User: Which surface does this minibinder cover on its target, the small subunit of NAD(P)H nitrite reductase?

Target: MDSKTKIKVSSIDSLTPLIGKKVVIEDKEIGLFLTEDGQIHAIQNRCPHKDGPLSEGTVSGDYVYCPLHDQKIDMNTGLVQSPDTGCVEVYQAVIHDGDVYICL

Starting binder: SRAAREEVREMRRAYRRDPEAAYDAAMERFRDRIEELEEEVRERFRRLLRDLARVERLPEEDPDRRARLRDIKRVLFRLMVRQLAQ

The predicted pose of the binder on its target:
């Protein structure tokens, strides 16, 4: 039974590896990230510390670094890495026919 | 233009041969043009350059330093190529 809705939020061609893109779906601000090896990550866009916009942060591997205070966030788990604390919501993202969908 | 497209191709070839040297050469040429960019693009460059400088000041033993420097420079290089291709 499929209890989640898939919402098209971008085309894959509009994403540049290592540069985040902000999308807003209803009341959710979500950061989309394409890694160098081709993985898509979708996470809550606001860093839990001081609400920094993660889509403007630098990306390396599967991590994004918040632009305000360089908090390192694992995009697979949503966990802020030591020595900082906190977490962000992680959304399932899928690619279908060249388009990116987020499962809500 | 044809000249711009040829320059971009040469920059990409140089990057494949030696990414660090290609980045340095591109930045030398692009440094004086940053203030002339449209505001949104200019702020993106400035933010990336601040992040690069901050990462450069990390201790050598920081396990993330090398990968982060490489990746920030790669993004900067891609953005410089995009601006020259217009």
């Amino acid at each position: 039974m499929d209890s989640k809705t898939k919402i098209k939020v971008s085309s894959i061609d509009s994403l540049t590896p290592l540069i985040g893109k902000k999308v807003v779906i209803e009341d959710k601000e979500i950061g989309l990230f394409l890694t160098e090896d081709g993985q898509i990550h979708a996470i809550q866009n606001r860093c839990p510390h001081k609400d920094g916009p993660l889509s403007e942060g630098t990306v390396s591997g599967d991590y994004v670094y918040c632009p305000l205070h360089d908090q390192k966030i694992d995009m697979n788990t949503g966990l802020v890495q030591s020595p900082d604390t906190g977490c962000v919501e992680v959304y399932q993202a899928v690619i279908h026919d060249g388009d990116v969908y987020i499962c809500l | 233009s044809r000249a711009a497209r040829e320059e971009v191709r040469e920059m990409r070839r140089a990057y494949r041969r030696d990414p660090e040297a290609a980045y340095d050469a591109a930045m030398e040429r692009f440094r004086d043009r940053i203030e002339e960019l449209e505001e949104e693009v200019r702020e993106r460059f400035r933010r990336l350059l601040r992040d690069l400088a901050r990462v450069e000041r990390l201790p050598e033993e920081d396990p993330d330093r090398r990968a982060r420097l490489r990746d920030i420079k790669r993004v900067l290089f891609r953005l410089m190529v995009r601006q020259l291709a217009q």

Model: Binder helices 3 and 4 cover a patch that includes the target's T16 to I19 loop and strand residues T58, S60 and Y65, bordered by acidic E36, E56 and D70. Every structure and outcome here comes from prediction, with no experimental measurement. Each variant is compared with the parent, the best design so far.

User: Binder R47 forms a salt bridge with target E56, and binder R74 with target E36. What do R47P and R74D do?

Model: They are predicted to destabilize the complex greatly. Both bridges go, and D74 sits near target E36, where repulsion is likely. Proline may also distort helix 3.

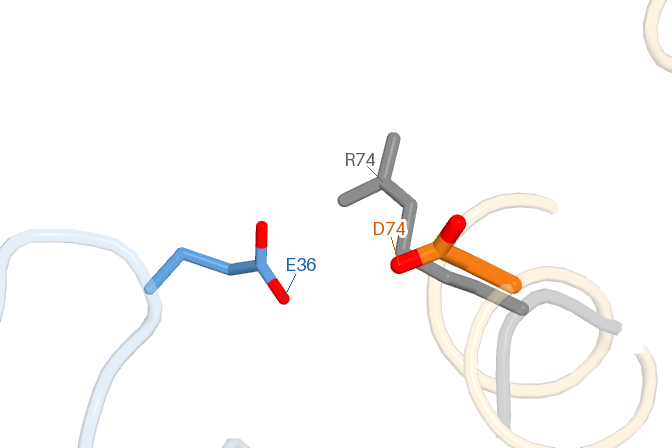
R74D beside target E36, with the old side chain gray, the new one orange and target residues blue. Only one of the repeated predictions is pictured each time, with dashes for its possible hydrogen bonds; the text follows the consensus of the predictions, so the two can differ.

User: What about R54K, R78H and R82N? R54 pairs with target D70, R78 with target E36 and the P17 backbone, and R82 hydrogen-bonds to target T16.

Model: This variant ranks far lower. K54 and N82 keep their partners, while H78 rests against target T16, misses the P17 backbone and offers E36 only a hydrogen bond. Losing that charge pair may matter, though the contacts hardly explain so large a drop.

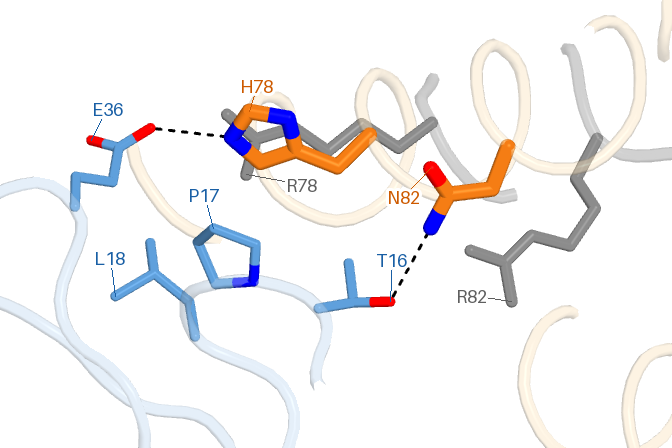
R78H and R82N with target T16, P17, L18 and E36.

User: Suppose R78M is combined with I72S, where the isoleucine lies against target T58?

Model: The result is a poorer predicted binder. S72 only grazes target T58, and M78 lies against target T16 and P17 without bridging to E36. Nonpolar contact there apparently cannot cover the combined losses.

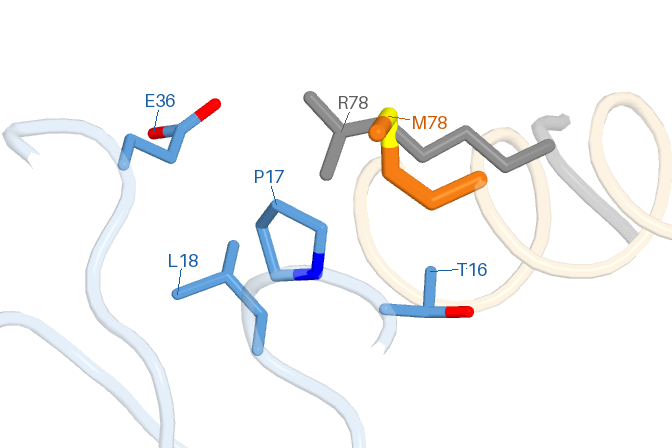
R78M with target T16, P17, L18 and E36.

User: Next come R47T, R68V and D71Y. Besides R47's bridge, these affect R68, which contacts target Y65 and D70, and D71, which touches target L18 and hydrogen-bonds to S60.

Model: The ranking falls sharply. The binder cannot be placed reliably, so its new contacts are unknown. Removing bridges to both target E56 and D70 is a plausible cause.

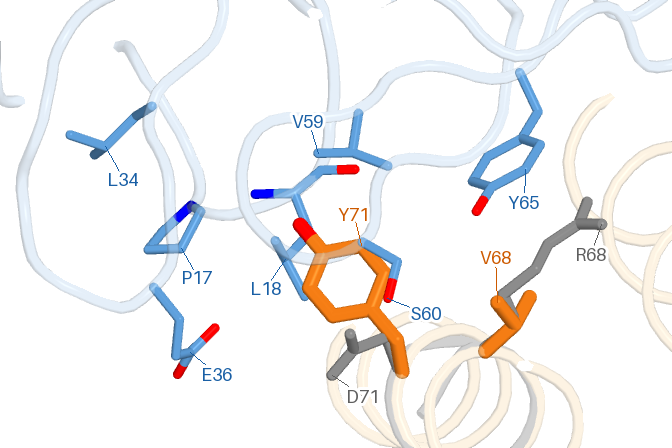
D71Y and R68V overlaid on the parent's pose, near target L18, E36, S60 and Y65.

User: And R54N, D71I and L79K? R54 reaches target D70, D71 target S60, and L79 target I19.

Model: This is a much poorer predicted binder, with no dependable placement. Isoleucine cannot supply aspartate's hydrogen bond, and lysine could bring charge against nonpolar target I19, but the effects cannot be separated.

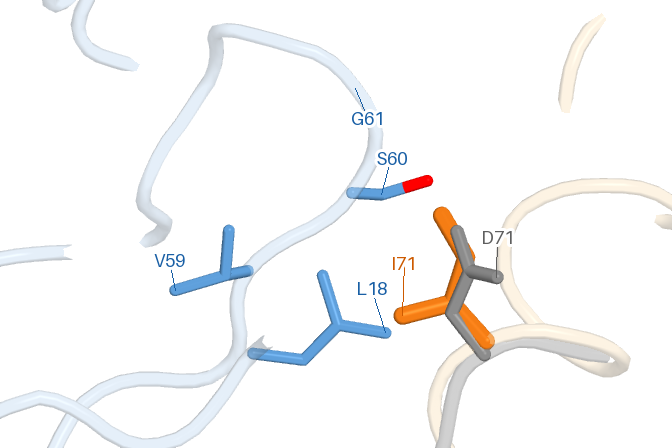
D71I overlaid on the parent's pose, near target L18, V59, S60 and G61.

User: What if R54, the partner of target D70, takes R54E, while A67, just brushing target S60, takes A67L?

Model: Strong destabilization is predicted. The binder moves, E54 has no lasting partner, L67 gains nothing, and R74 loses target E36. Glutamate may be repelled by target D70.

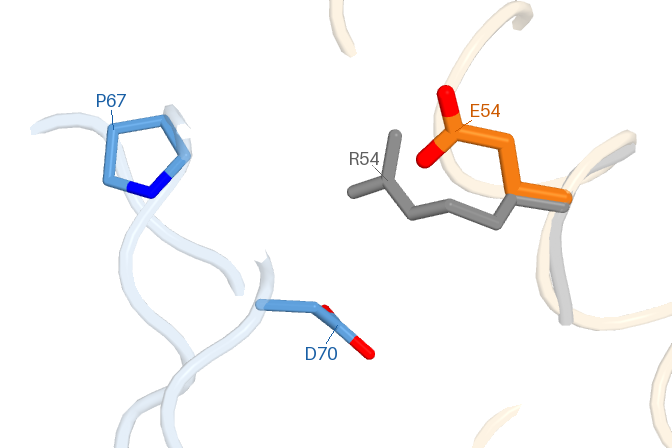
R54E with target P67 and D70.

User: How about R47I, R54D, R78Q and R82Q, replacing arginines that reach target E56, D70, E36 and T16, respectively?

Model: The variant ranks far below the parent, and its position on the target is uncertain. Stripping so much positive charge probably suits this acid-bordered patch badly.

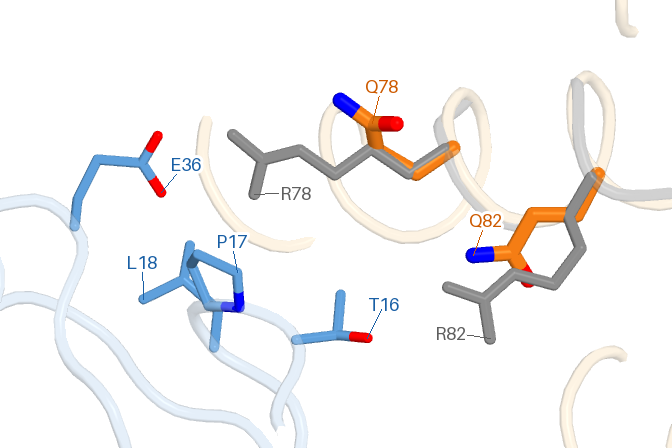
R78Q and R82Q overlaid on the parent's pose, near target T16, P17, L18 and E36.

User: What happens with R47F and V81A? R47 bridges to target E56, while V81 has no regular contact.

Model: They are predicted to stabilize the complex, making this the new parent. F47 lies against target I19 and E56, and the binder resettles. Binder R44 now hydrogen-bonds to target T16, L48 meets target I19, and R50 reaches the target's E56 backbone. Better burial of I19 may outweigh the losses, which include R54's bridge to target D70 and D71's packing against target L18 and S60.

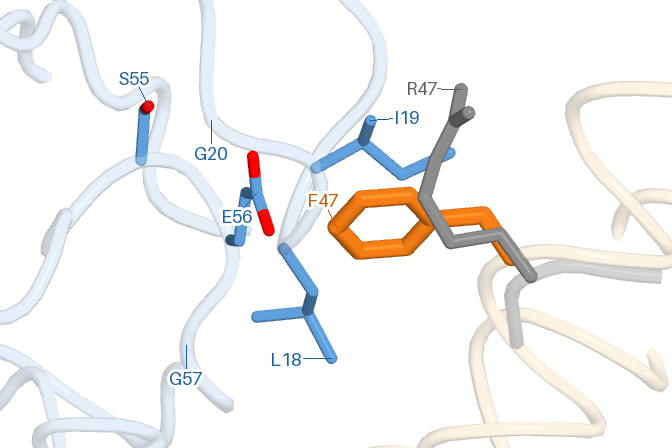
R47F with target I19, G20, S55 and E56, the old binder overlaid on the new pose.

User: In this parent, R68 contacts target S60, Y65 and D70, and V75 lies against target L18 and E36. What of R68N and V75F?

Model: They give a far poorer predicted binder with no trustworthy pose. Asparagine is short and uncharged, and phenylalanine may be too bulky for valine's place.

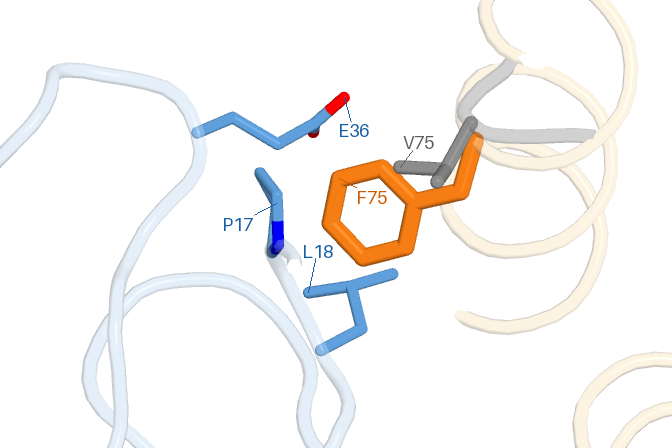
V75F overlaid on the parent's pose, near target P17, L18 and E36.

User: Now F45I, F47K and D51F. F45 is off the interface, F47 touches target I19 and E56, and D51 touches target T58.

Model: This ranks higher and becomes the parent. K47 still touches target I19 and restores the E56 bridge, while F51 spreads across target I19, E56, G57 and T58. Binder R44 and R68 gain hydrogen bonds to the target's D13 backbone and T58, respectively, though R50 loses its bond. Combining nonpolar cover with a charge pair probably helps, but no substitution is isolated.

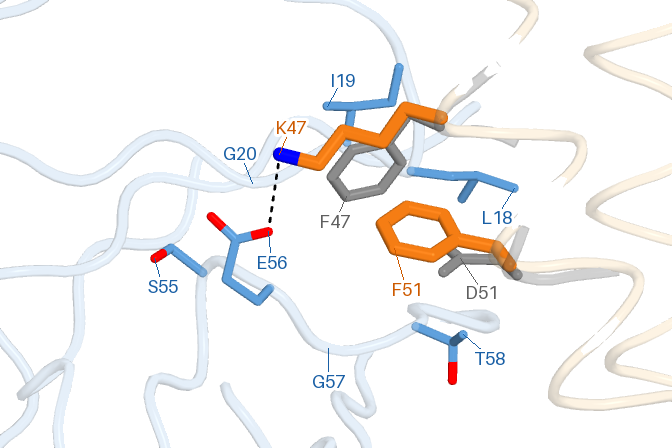
D51F and F47K with target I19, E56, G57 and T58.

User: What about E7A, F51M, R74E and V75A? E7 is away from the target, F51 covers that patch, R74 pairs with target E36, and V75 touches target L18 and E36.

Model: The complex is predicted to be much less stable. M51 keeps only target I19 and T58, A75 keeps only target L18, and E74 loses the bridge. Thinner packing and charge reversal could both contribute.

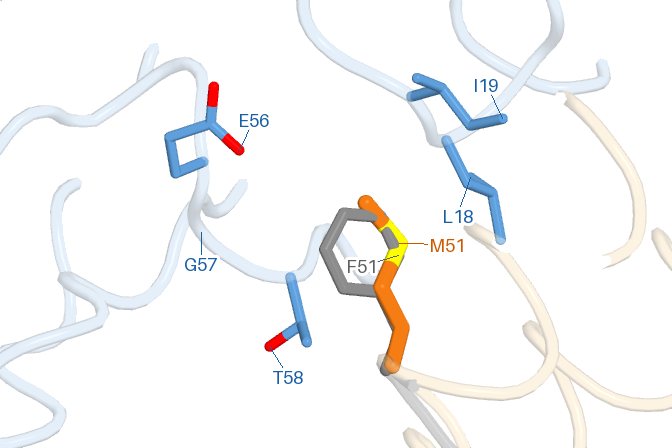
F51M with target L18, I19, E56, G57 and T58.

User: And K47Y with R68Y, where K47 bridges to target E56 and R68 to target D70?

Model: That ranks far lower, with no reliable docking. Neither tyrosine can form a salt bridge. Since phenylalanine was accepted at 47 earlier, a ring there is not necessarily the problem.

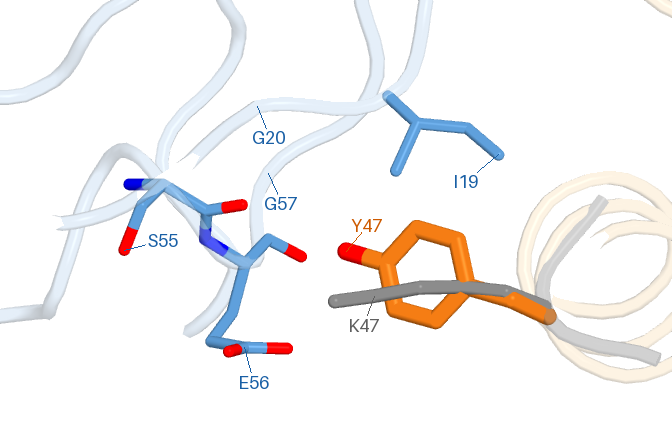
K47Y overlaid on the parent's pose, near target I19, S55, E56 and G57.

User: None of the positions in E7R, M27R, F30I and L49F regularly touches the target. How does that variant fare?

Model: It is a better predicted binder, and all four substitutions carry forward. The new side chains also stay off the target. V75 gains contact with target P17, while R44 loses its bond to the target's D13 backbone and its packing against T16. These changes do not clearly explain the gain, which might arise within the binder's own fold.

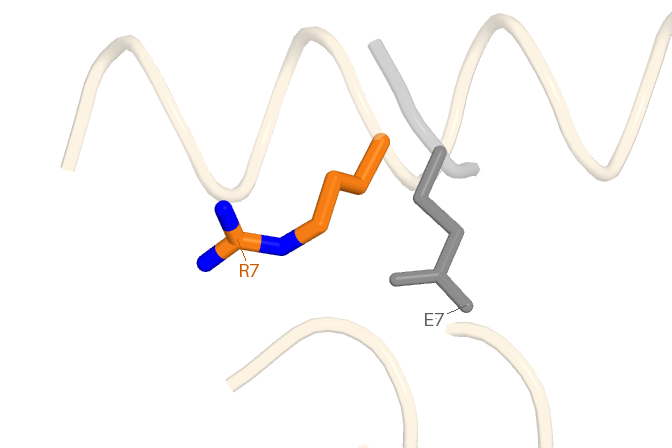
E7R, with no target residue near enough to draw.

User: Consider R54Q, R68Q, D71S and V75I. On the target, R54 now bonds to the E56 backbone, R68 spans T58, S60, Y65 and D70, D71 bonds to S60 near E36, and V75 touches P17, L18 and E36.

Model: A large destabilization is predicted, and the pose is unresolved. Even if D71S eases repulsion from target E36, losing R68's charge and reach could outweigh that.

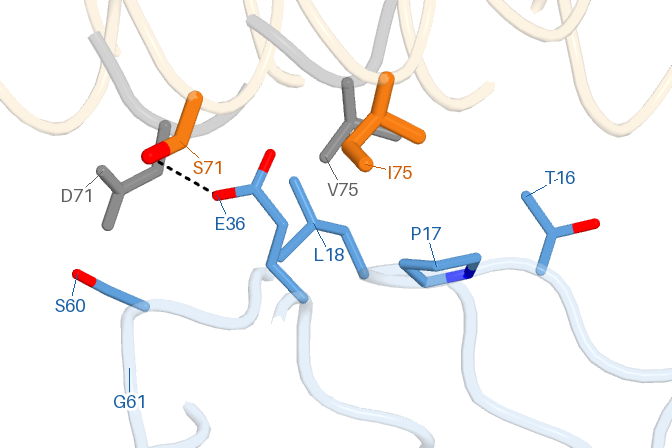
V75I and D71S with target P17, L18, E36 and S60.

User: What do R68L and V75D do to those same contacts of R68 and V75?

Model: They rank far lower. The binder docks differently, with L68 touching only target Y65 and D75 hydrogen-bonding to target T58. Aspartate likely fits poorly between nonpolar target L18 and acidic E36, and leucine cannot pair with target D70.

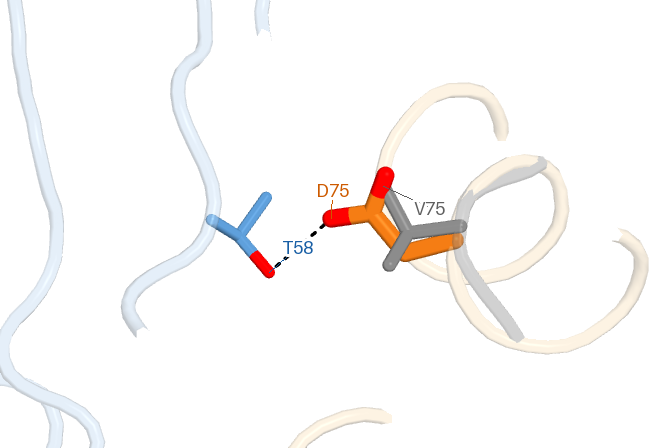
V75D with target T58, the old binder overlaid on the new pose.

User: Then F51I, R54T, D64W and V75R? On the target, F51 covers I19 and E56 to T58, R54 bonds to E56's backbone, D64 holds Y65 and K72, and V75 sits against L18.

Model: Together they make a much poorer predicted binder in another orientation. R75 bridges to target E56, W64 lands on target D13 and S14, I51 skims the target's T16 to L18, and T54 has no stable partner. The new contacts apparently cannot replace the original arrangement.

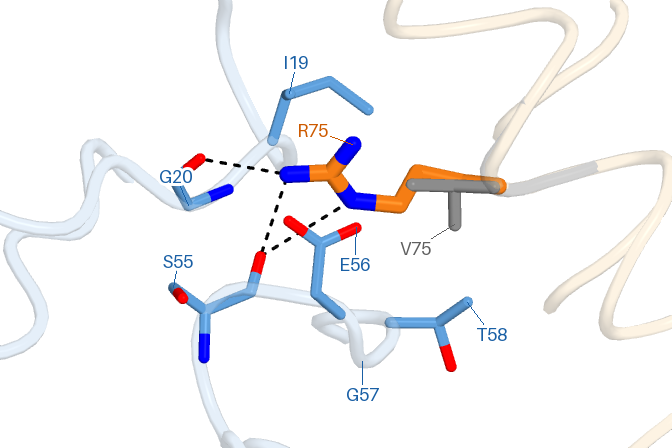
V75R with target I19, G20, S55 and E56, the old binder overlaid on the new pose.

User: How about D64N and R68K? D64 bonds to target Y65 and bridges to K72, while R68 contacts target T58, S60, Y65 and D70.

Model: The variant ranks lower. N64 retains both partners, but its bridge becomes a hydrogen bond. K68 keeps target Y65 and D70 and loses T58 and S60. Although R44 regains the target's D13 backbone, the result suggests that arginine's broader bonding, aspartate's charge, or both matter.

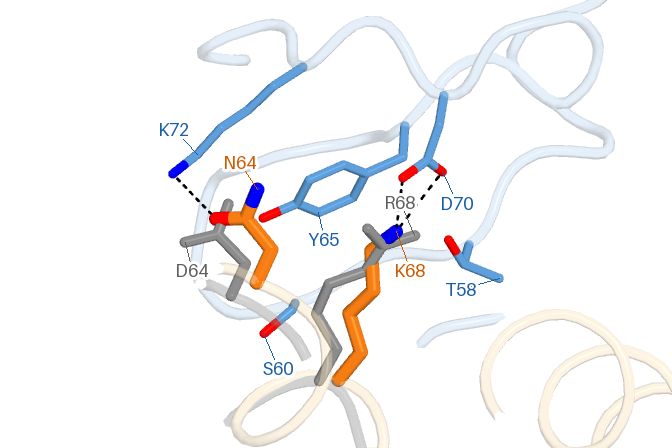
R68K and D64N with target T58, S60, Y65, D70 and K72.

User: And R68Y, replacing that arginine, with I72A, where isoleucine only grazes target L18?

Model: This is predicted to destabilize the complex heavily, leaving no credible pose. With I72 contributing little contact, losing R68 is the likelier cause, though alanine could also loosen the binder's fold.

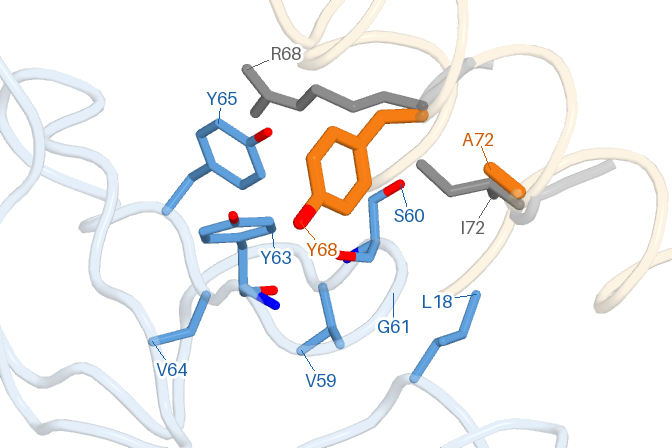
R68Y and I72A overlaid on the parent's pose, near target L18, S60 and Y65.

User: Which design is best overall, and what does this target want?

Model: The best carries E7R, M27R, F30I, F45I, R47K, L49F, D51F and V81A. It ranks far above the start, with a confidently predicted interface.

Final binder: SRAARERVREMRRAYRRDPEAAYDAARERIRDRIEELEEEVRERIRKLFRFLARVERLPEEDPDRRARLRDIKRVLFRLMARQLAQ

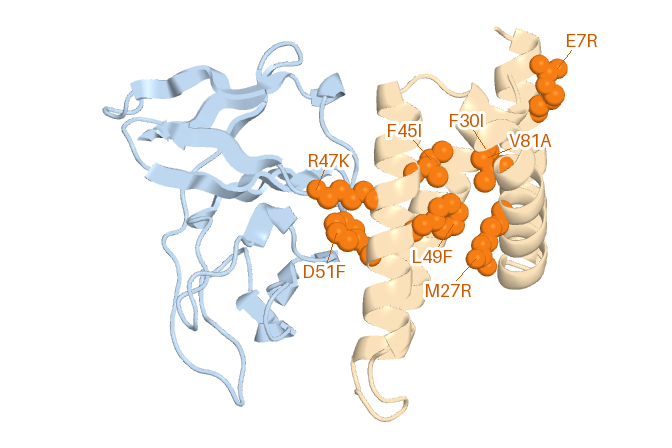
The final complex, with the target pale blue, the binder pale orange and side chains that differ from the start as orange spheres.

Because substitutions came in groups, individual preferences are inferred. The predictions favor a nonpolar center: binder L48 and aromatic F51 over target I19, F51 and V55 against target T58, and compact V75 against target P17 and L18.

Around it, they favor long, positive binder side chains facing target acids: K47 at E56, R74 and R78 at E36, and R68 at D70, where arginine also reaches T58, S60 and Y65. Acidic binder D64 complements target K72, while binder R44, R54 and D71 hydrogen-bond to target T16, the E56 backbone and S60, respectively.

They disfavor acids at binder positions 54 and 74, proline at 47, less extensive cover at 51, and bulk or charge at 75. Above all, they favor keeping binder R68, since every variant that replaces it ranks lower.